# Antibody substitutions against a Bacillales CxxH/CxxC protein

The surface this antibody Fv covers on its target, a CxxH/CxxC protein from Bacillales, consists mostly of loops with a little helix. It mixes charged side chains, hydrophobic leucines and exposed backbone. All structures and binding effects here come from a prediction model, not from laboratory tests.

Target sequence: MGYNKINTIMKGFLSMIYCCLDDVDLALEAIVDKTQLAPVIDQIPKEEQLSTRCEYCGAPAVYIVTNSHSHTECGQ

Starting design: VH: EVQLQQSGAELVRPGASVKLSCTASGFTITDSYVHWVKQRPEQGLEWIGRIDVKKGRTRYAPKFQDKATITADTSSNTAYLQLSSLTSEDTAVYYCTREDADHFPKLEYWGQGTTLTVSS VL: DIQMTQTTSSLSASLGDRVTISCRASQDIGGYLNWYQQKPDGTVKLLIYYADNLESGVPSRFSGSGSGTDYSLTISNLEQEDIATYFCQQVLSSHVTFGGGTKLEIK

The predicted pose of the binder on its target:
């Protein structure tokens, strides 16, 4: 079994948390704790806010907090 | 048919604790937020808090943070409201109400209410 | 917390009237507002969600409107069964709040 782990490096890791106005600090802490990277905050487009819930409390989600400057869904 | 059936009226003394129940039929509470609402005599509706039943997470209004504890038991399809250190200000009707976790936040099903009387 | 104000606590109207009940939020709530009916026996029922969407099974004589901080519930062609107290509710914040209620009576 000739598996070489050295060539499996630096694969991008995207983490994101949807949160409401009141739970942004929890989302920021969770991203730092999970990824050890500086978090990025973006606002959810208004039409998506109707169907997206805060992961902490169930209020409408207003923000996406991620570990990168990309705001695409994790597809990798 | 969808129903939320609440436990019967309670008469308790100041300083005691009480646990009110709310049993769902016609749906399972797992995909729900279950809310509790207080209404004192001749007063309006006052939100106590909610539980995300699937995750077991709660959120409370600030004035109820040290008064109320909301729990759920998925095996009995029942949510609970525990109130501690009762005073006359806790005399009220208490409603449970259900919100579908996958839709716009709205309180679509309401229980019949449980009357709590705190009397010395 | 976001305060919800219904300045009219009691309202009298005649059968067949058009009645408008107002609700004001202490800040912009983006239409995250619901309306509820509480009958005299204590029964509570959802009427309107997201400012202007009629809940399934609710008569079409009920309608909602408004945006920002100012919202209204309208009952056209008032019927006897509409005797109730009406509450608005904001659902934008993680701490849900209700308006103080507007009691509707038939004169």
């Amino acid at each position: 079994m000739g598996y070489n782990k050295i060539n499996t490096i630096m694969k991008g890791f995207l983490s994101m948390i949807y949160c409401c106005l009141d739970d942004v600090d929890l989302a920021l802490e969770a991203i730092v704790d999970k990824t050890q990277l500086a978090p990025v905050i973006d606002q959810i487009p208004k039409e998506e806010q109707l169907s997206t819930r805060c992961e902490y409390c169930g209020a409408p989600a207003v923000y996406i907090v991620t570990n990168s400057h990309s705001h695409t869904e994790c597809g990798q | 048919e969808v129903q939320l059936q609440q436990s019967g009226a309670e008469l308790v003394r100041p300083g005691a604790s009480v646990k009110l129940s709310c049993t769902a039929s016609g749906f399972t509470i797992t995909d729900s937020y279950v809310h509790w609402v207080k209404q004192r005599p001749e007063q309006g509706l006052e939100w106590i808090g909610r539980i995300d039943v699937k995750k077991g997470r709660t959120r409370y209004a600030p004035k109820f943070q040290d008064k109320a504890t909301i729990t759920a038991d998925t095996s009995s399809n029942t949510a609970y409201l525990q109130l501690s250190s009762l005073t006359s200000e806790d005399t009220a009707v208490y409603y449970c109400t259900r919100e579908d976790a996958d839709h716009f936040p709205k309180l679509e099903y309401w229980g019949q209410g449980t009357t709590l009387t705190v009397s010395s | 917390d976001i305060q919800m104000t219904q300045t009219t606590s009691s309202l009298s109207a005649s059968l067949g009237d058009r009645v408008t009940i107002s609700c004001r939020a202490s800040q912009d709530i983006g239409g995250y507002l619901n309306w509820y009916q509480q009958k005299p026996d204590g029964t509570v029922k959802l009427l309107i969600y997201y400012a202007d969407n009629l809940e399934s099974g609710v008569p079409s004589r009920f309608s909602g409107s408004g945006s920002g901080t100012d919202y209204s519930l309208t009952i056209s062609n008032l019927e006897q069964e509409d005797i109730a107290t009406y509450f608005c509710q904001q659902v934008l914040s993680s701490h849900v709040t209700f308006g103080g209620g507007t009691k509707l009576e038939i004169k």

Numbering runs sequentially along each chain. Antibody residues are marked heavy or light, and all others belong to the target. Each trial is compared with the parent, the best design so far.

## Heavy F104W and P105F

What do bulkier rings do in CDR-H3?

Prediction: A loss. In the parent, heavy Phe104 rests on Leu50, and heavy Pro105 on Arg53 and Pro60. The variant cannot be placed reliably, perhaps through crowding.

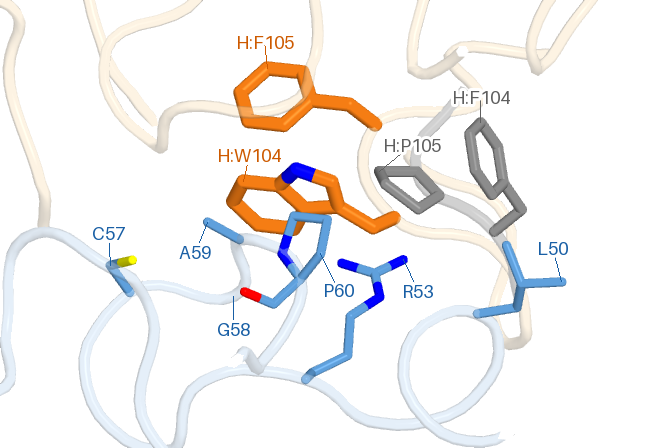
Heavy F104W and P105F on the parent's pose near Leu50, Arg53 and Pro60, with old side chains gray, new ones orange and target residues blue. Here and below, any dashes link polar atoms that lie close in one sampled model; the text follows the consensus of the predictions, so the two can differ.

## Heavy Y33R, A101V and F104Y, light Y32D

How does changing CDR-H1, CDR-H3 and CDR-L1 together turn out?

Prediction: Another loss, with an uncertain pose. Charges replace heavy Tyr33, which lies against Arg53 and Gly58, and light Tyr32, which covers Leu50 and Pro60. Losing those rings may matter, though no substitution is isolated.

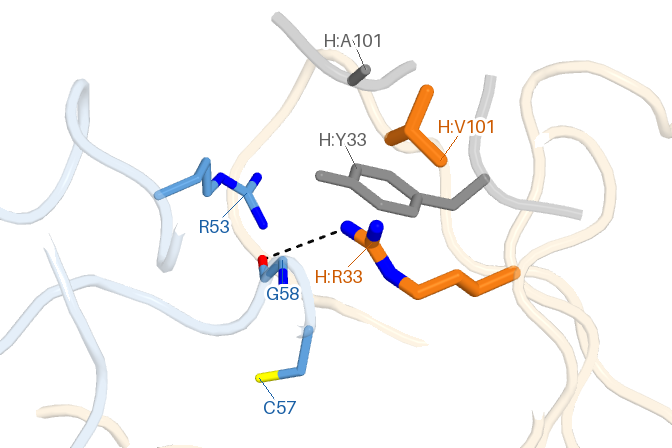
Heavy Y33R and A101V near Arg53 and Gly58.

## Light S93R

Does a long, positive side chain suit CDR-L3?

Prediction: A large gain, making this the parent. The serine's hydrogen bond to Asp22 becomes a salt bridge, and the arginine also packs against Leu21. Its charged tip and hydrocarbon stem probably suit this acidic and hydrophobic pair, outweighing a lost side-chain hydrogen bond from light Ser94 to Asp22.

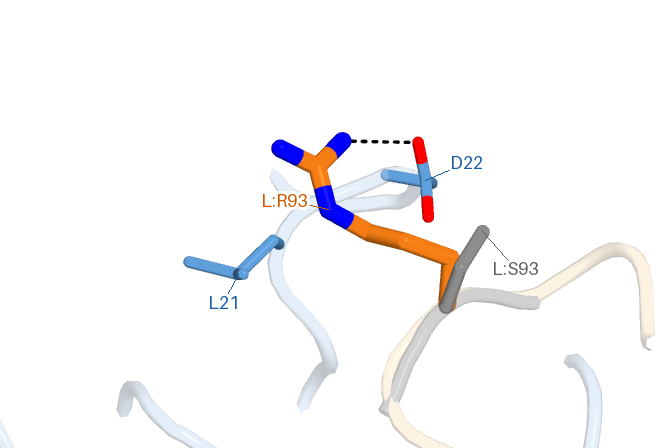
Light S93R beside Leu21 and Asp22.

## Heavy R50E, K55F and H103Y, light R93I

What follows from replacing basic residues in CDR-H2, CDR-H3 and CDR-L3?

Prediction: The loss is large, and no dependable pose emerges. The parent's heavy Arg50, Lys55 and His103 hydrogen-bond to Cys57, Glu55 and Arg53, respectively. Isoleucine also cannot bridge to Asp22, so several causes are possible.

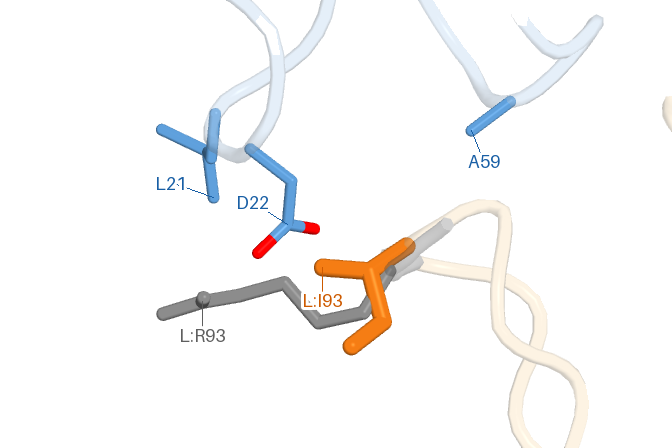
Light R93I on the parent's pose near Leu21 and Asp22.

## Light S94Y

How does a ring fare at this CDR-L3 position?

Prediction: It brings a large loss and an unresolved pose. Light Ser94 nestles against Asp22 and Cys57, with its backbone bonded to Asp22. Tyrosine is probably too bulky.

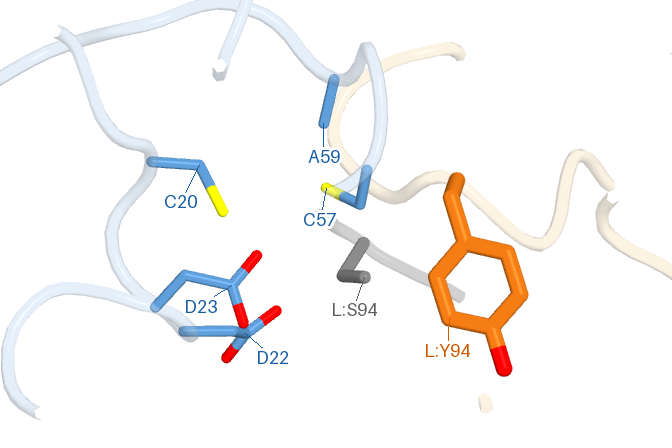
Light S94Y near Asp22 and Cys57.

## Light Y50E and R93L

What about glutamate in CDR-L2 and leucine in CDR-L3?

Prediction: A large loss, without reliable placement. Glutamate is a poor substitute for light Tyr50's ring against Leu50, and leucine cannot pair with Asp22's charge. Either could be responsible.

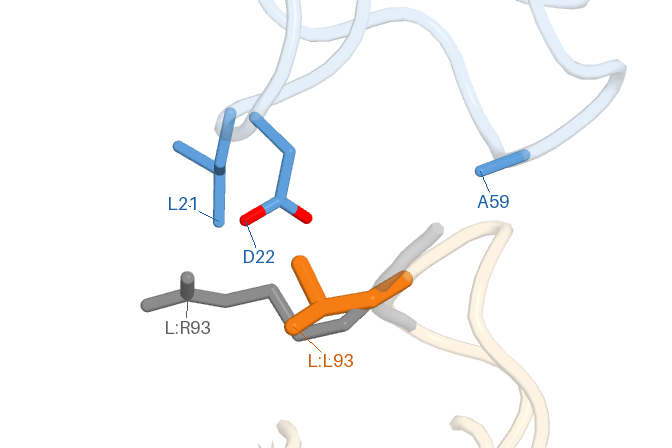
Light R93L on the parent's pose near Leu21 and Asp22.

## Heavy Y33D, F104I and P105A, light R93S

What happens with smaller side chains in CDR-H1, CDR-H3 and CDR-L3?

Prediction: The result is a large loss and no settled pose. Side chains covering Leu50, Arg53, Gly58 and Pro60 shrink, while the beneficial light-chain arginine is undone.

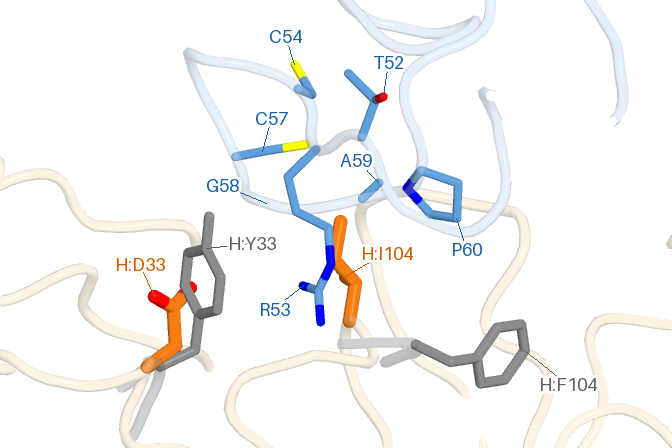
Heavy F104I and Y33D on the parent's pose near Arg53, Gly58 and Pro60.

## Heavy P105E

Does an acid suit this CDR-H3 position?

Prediction: A large loss, with placement in doubt. Although Arg53 is positive, heavy Pro105 packs against it and Pro60, suggesting a spot that favors nonpolar contact over charge.

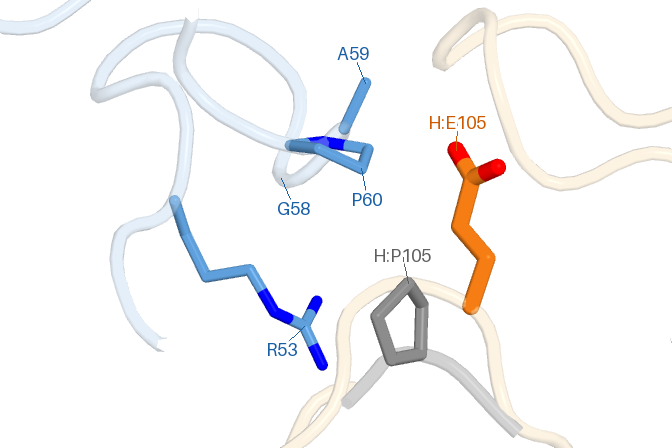
Heavy P105E on the parent's pose near Arg53 and Pro60.

## Heavy K55W

What does tryptophan do in CDR-H2?

Prediction: It produces a loss. Lysine's hydrogen bond to the Glu55 backbone disappears, and tryptophan finds no lasting partner. Heavy Arg57 also stops packing on Tyr56. A flexible, polar side chain seems better suited here.

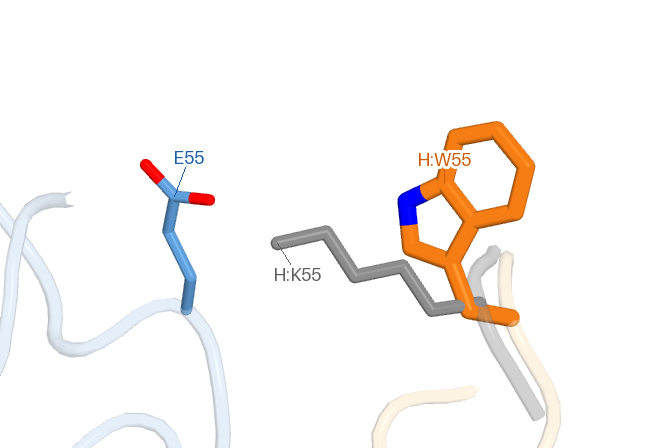
Heavy K55W near Glu55.

## Heavy R59S and light S94D

How do serine in CDR-H2 and aspartate in CDR-L3 fare?

Prediction: A large loss, leaving no trustworthy pose. Heavy Arg59, which bridges to Asp23 and touches Cys57, is removed, while the new aspartate may repel Asp22.

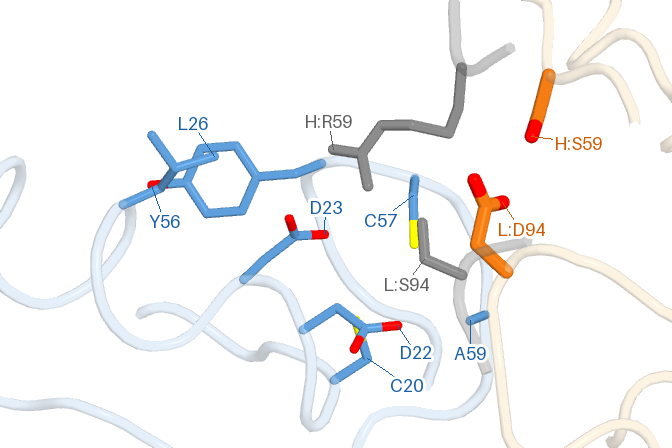
Light S94D and heavy R59S near Asp22, Asp23 and Cys57.

## Heavy E99D and A101G

What comes of trimming these CDR-H3 side chains?

Prediction: A gain, and both substitutions carry forward. Aspartate keeps the salt bridge to Arg53, which glycine, like alanine, only grazes. Heavy Asp100 loses its backbone bond to Arg53, but heavy Lys55 and Arg57 form salt bridges with Glu55, and heavy Arg50 packs on Gly58. The trimmed loop may let CDR-H2 settle closer.

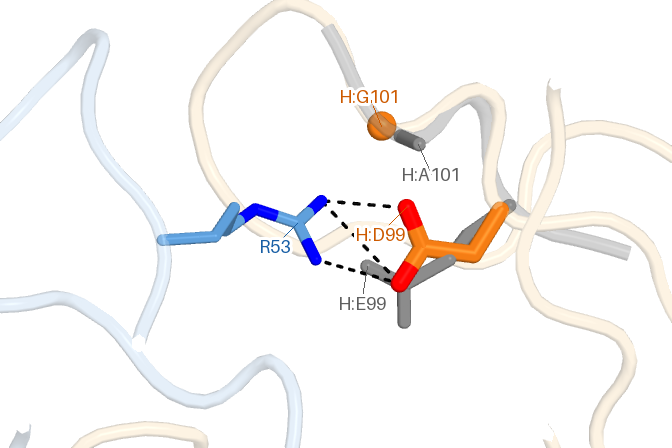
Heavy E99D and A101G beside Arg53.

## Heavy D100Y, H103A and P105I, light G30D

What if CDR-H3 becomes more hydrophobic and CDR-L1 more acidic?

Prediction: This combination yields a gain and becomes the parent. Light Asp30 forms a salt bridge with Lys46, where glycine had no steady contact. Heavy Tyr100 and Ala103 make backbone hydrogen bonds to Arg53, which their predecessors scarcely engaged in the parent. Heavy Ile105 preserves packing on Arg53 and Pro60, while heavy Lys55 loses its salt bridge. No single substitution can be credited.

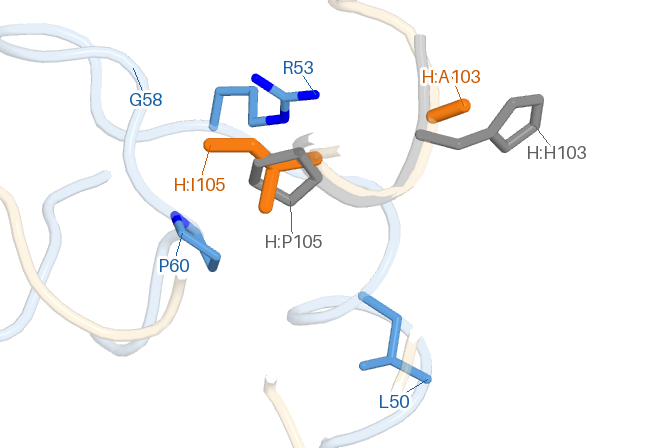
Heavy P105I and H103A near Leu50, Arg53 and Pro60.

## Heavy D99E, G101Y and F104L, light Y50W

What results from resizing side chains in CDR-H3 and CDR-L2?

Prediction: A large loss. Glutamate still bridges to Arg53 and tryptophan still covers Leu50, but heavy Tyr101 finds no steady partner. Heavy Leu104 loses phenylalanine's packing and backbone bond with Leu50. The heavy Arg57 salt bridge and heavy Tyr100 backbone bond also vanish, and added contacts with Ala59 and Lys46 apparently cannot compensate.

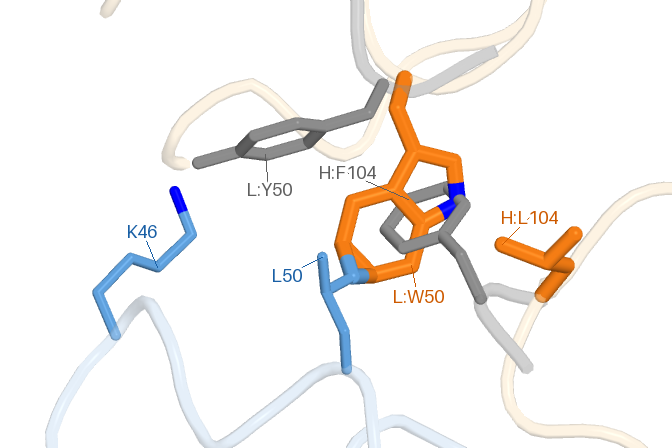
Heavy F104L and light Y50W near Lys46 and Leu50.

## Heavy R59L and light S94Y

How does leucine in CDR-H2 combine with tyrosine in CDR-L3?

Prediction: The pair gives a large loss and an uncertain pose. Leucine cannot bridge to Asp23, and tyrosine may again crowd Asp22.

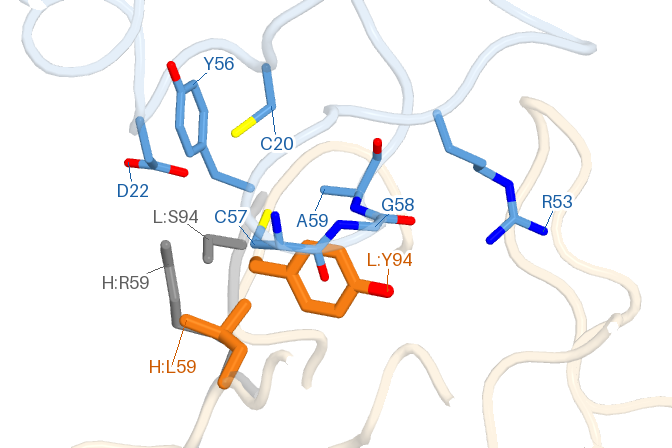
Light S94Y and heavy R59L on the parent's pose near Asp22 and Cys57.

## Heavy I105L and light S94P

What about leucine in CDR-H3 with proline in CDR-L3?

Prediction: A large loss, with no convincing placement. Proline lacks a backbone NH, which could break the bond to Asp22. Leucine might also fit Arg53 and Pro60 less well.

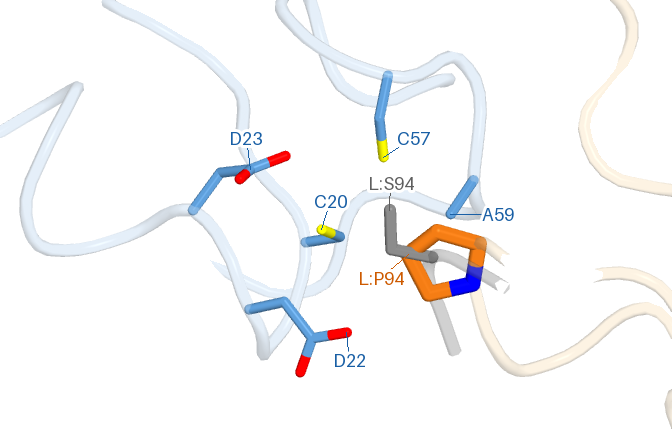
Light S94P near Asp22 and Cys57.

## Heavy R59V

How does valine alone perform in CDR-H2?

Prediction: The loss is large, and the pose changes. Valine still touches Cys57 but forfeits the Asp23 salt bridge. As with serine and leucine here, the missing charge is a likely cause.

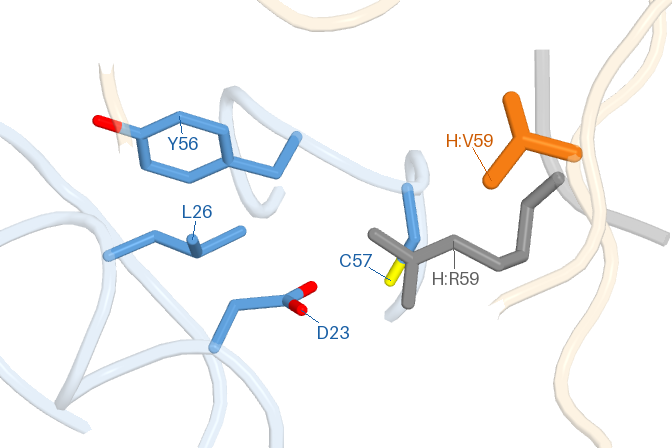
Heavy R59V near Asp23 and Cys57.

## Heavy F104D and light L92F

What follows from an acid in CDR-H3 and a ring in CDR-L3?

Prediction: A large loss, in a different pose. Instead of covering Leu50, heavy Asp104 sits near Glu29 and Asp33, which probably repel it. Light Phe92 loses leucine's contact with Leu21.

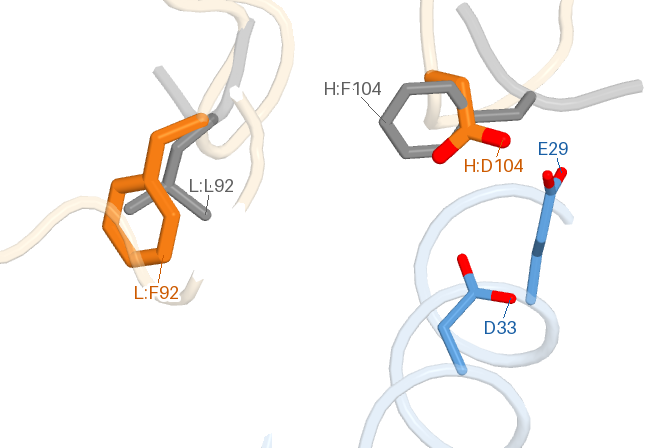
Heavy F104D and light L92F near Glu29 and Asp33, with the parent laid onto the variant's pose.

## The best design

The best design carries heavy E99D, D100Y, A101G, H103A and P105I with light G30D and S93R. It shows a large predicted gain over the start and a confidently modelled interface.

Final design: VH: EVQLQQSGAELVRPGASVKLSCTASGFTITDSYVHWVKQRPEQGLEWIGRIDVKKGRTRYAPKFQDKATITADTSSNTAYLQLSSLTSEDTAVYYCTRDYGDAFIKLEYWGQGTTLTVSS VL: DIQMTQTTSSLSASLGDRVTISCRASQDIDGYLNWYQQKPDGTVKLLIYYADNLESGVPSRFSGSGSGTDYSLTISNLEQEDIATYFCQQVLRSHVTFGGGTKLEIK

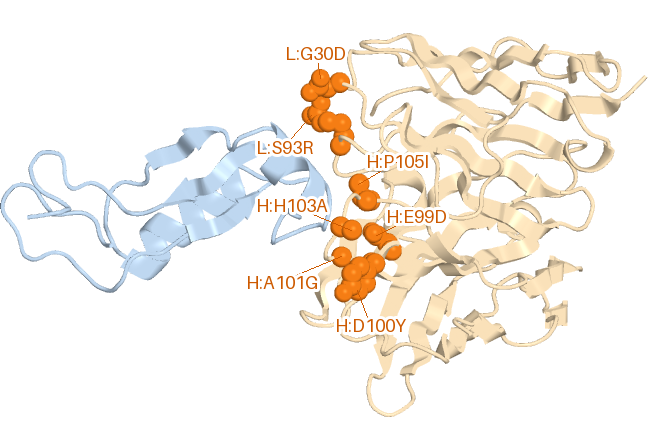
The final complex, with the target pale blue, the antibody pale orange and substituted side chains as orange spheres.

## What this target wants

The predictions favor arginines along the acidic loops: light Arg93 at Asp22 and Leu21, heavy Arg59 at Asp23, and heavy Arg57 at Glu55, with heavy Arg50 bonding to the Cys57 backbone. Single substitutions support light Arg93 and heavy Arg59 most directly. Acids suit the basic residues, with heavy Asp99 at Arg53 and light Asp30 at Lys46.

The favored design also surrounds Arg53 with heavy Tyr33 and CDR-H3 backbone bonds. It covers Leu50 with the rings of heavy Phe104, light Tyr32 and light Tyr50, and Leu21 with light Leu92. Heavy 105 accommodates proline or isoleucine against Pro60, while light 94 appears to need a small residue such as serine.

The predictions argue against bulky rings at light 94 or heavy 55, an acid at heavy 105, and removing the charge at heavy 59. Replacing the rings around Leu50 also looks unfavorable, though that evidence comes only from combined substitutions.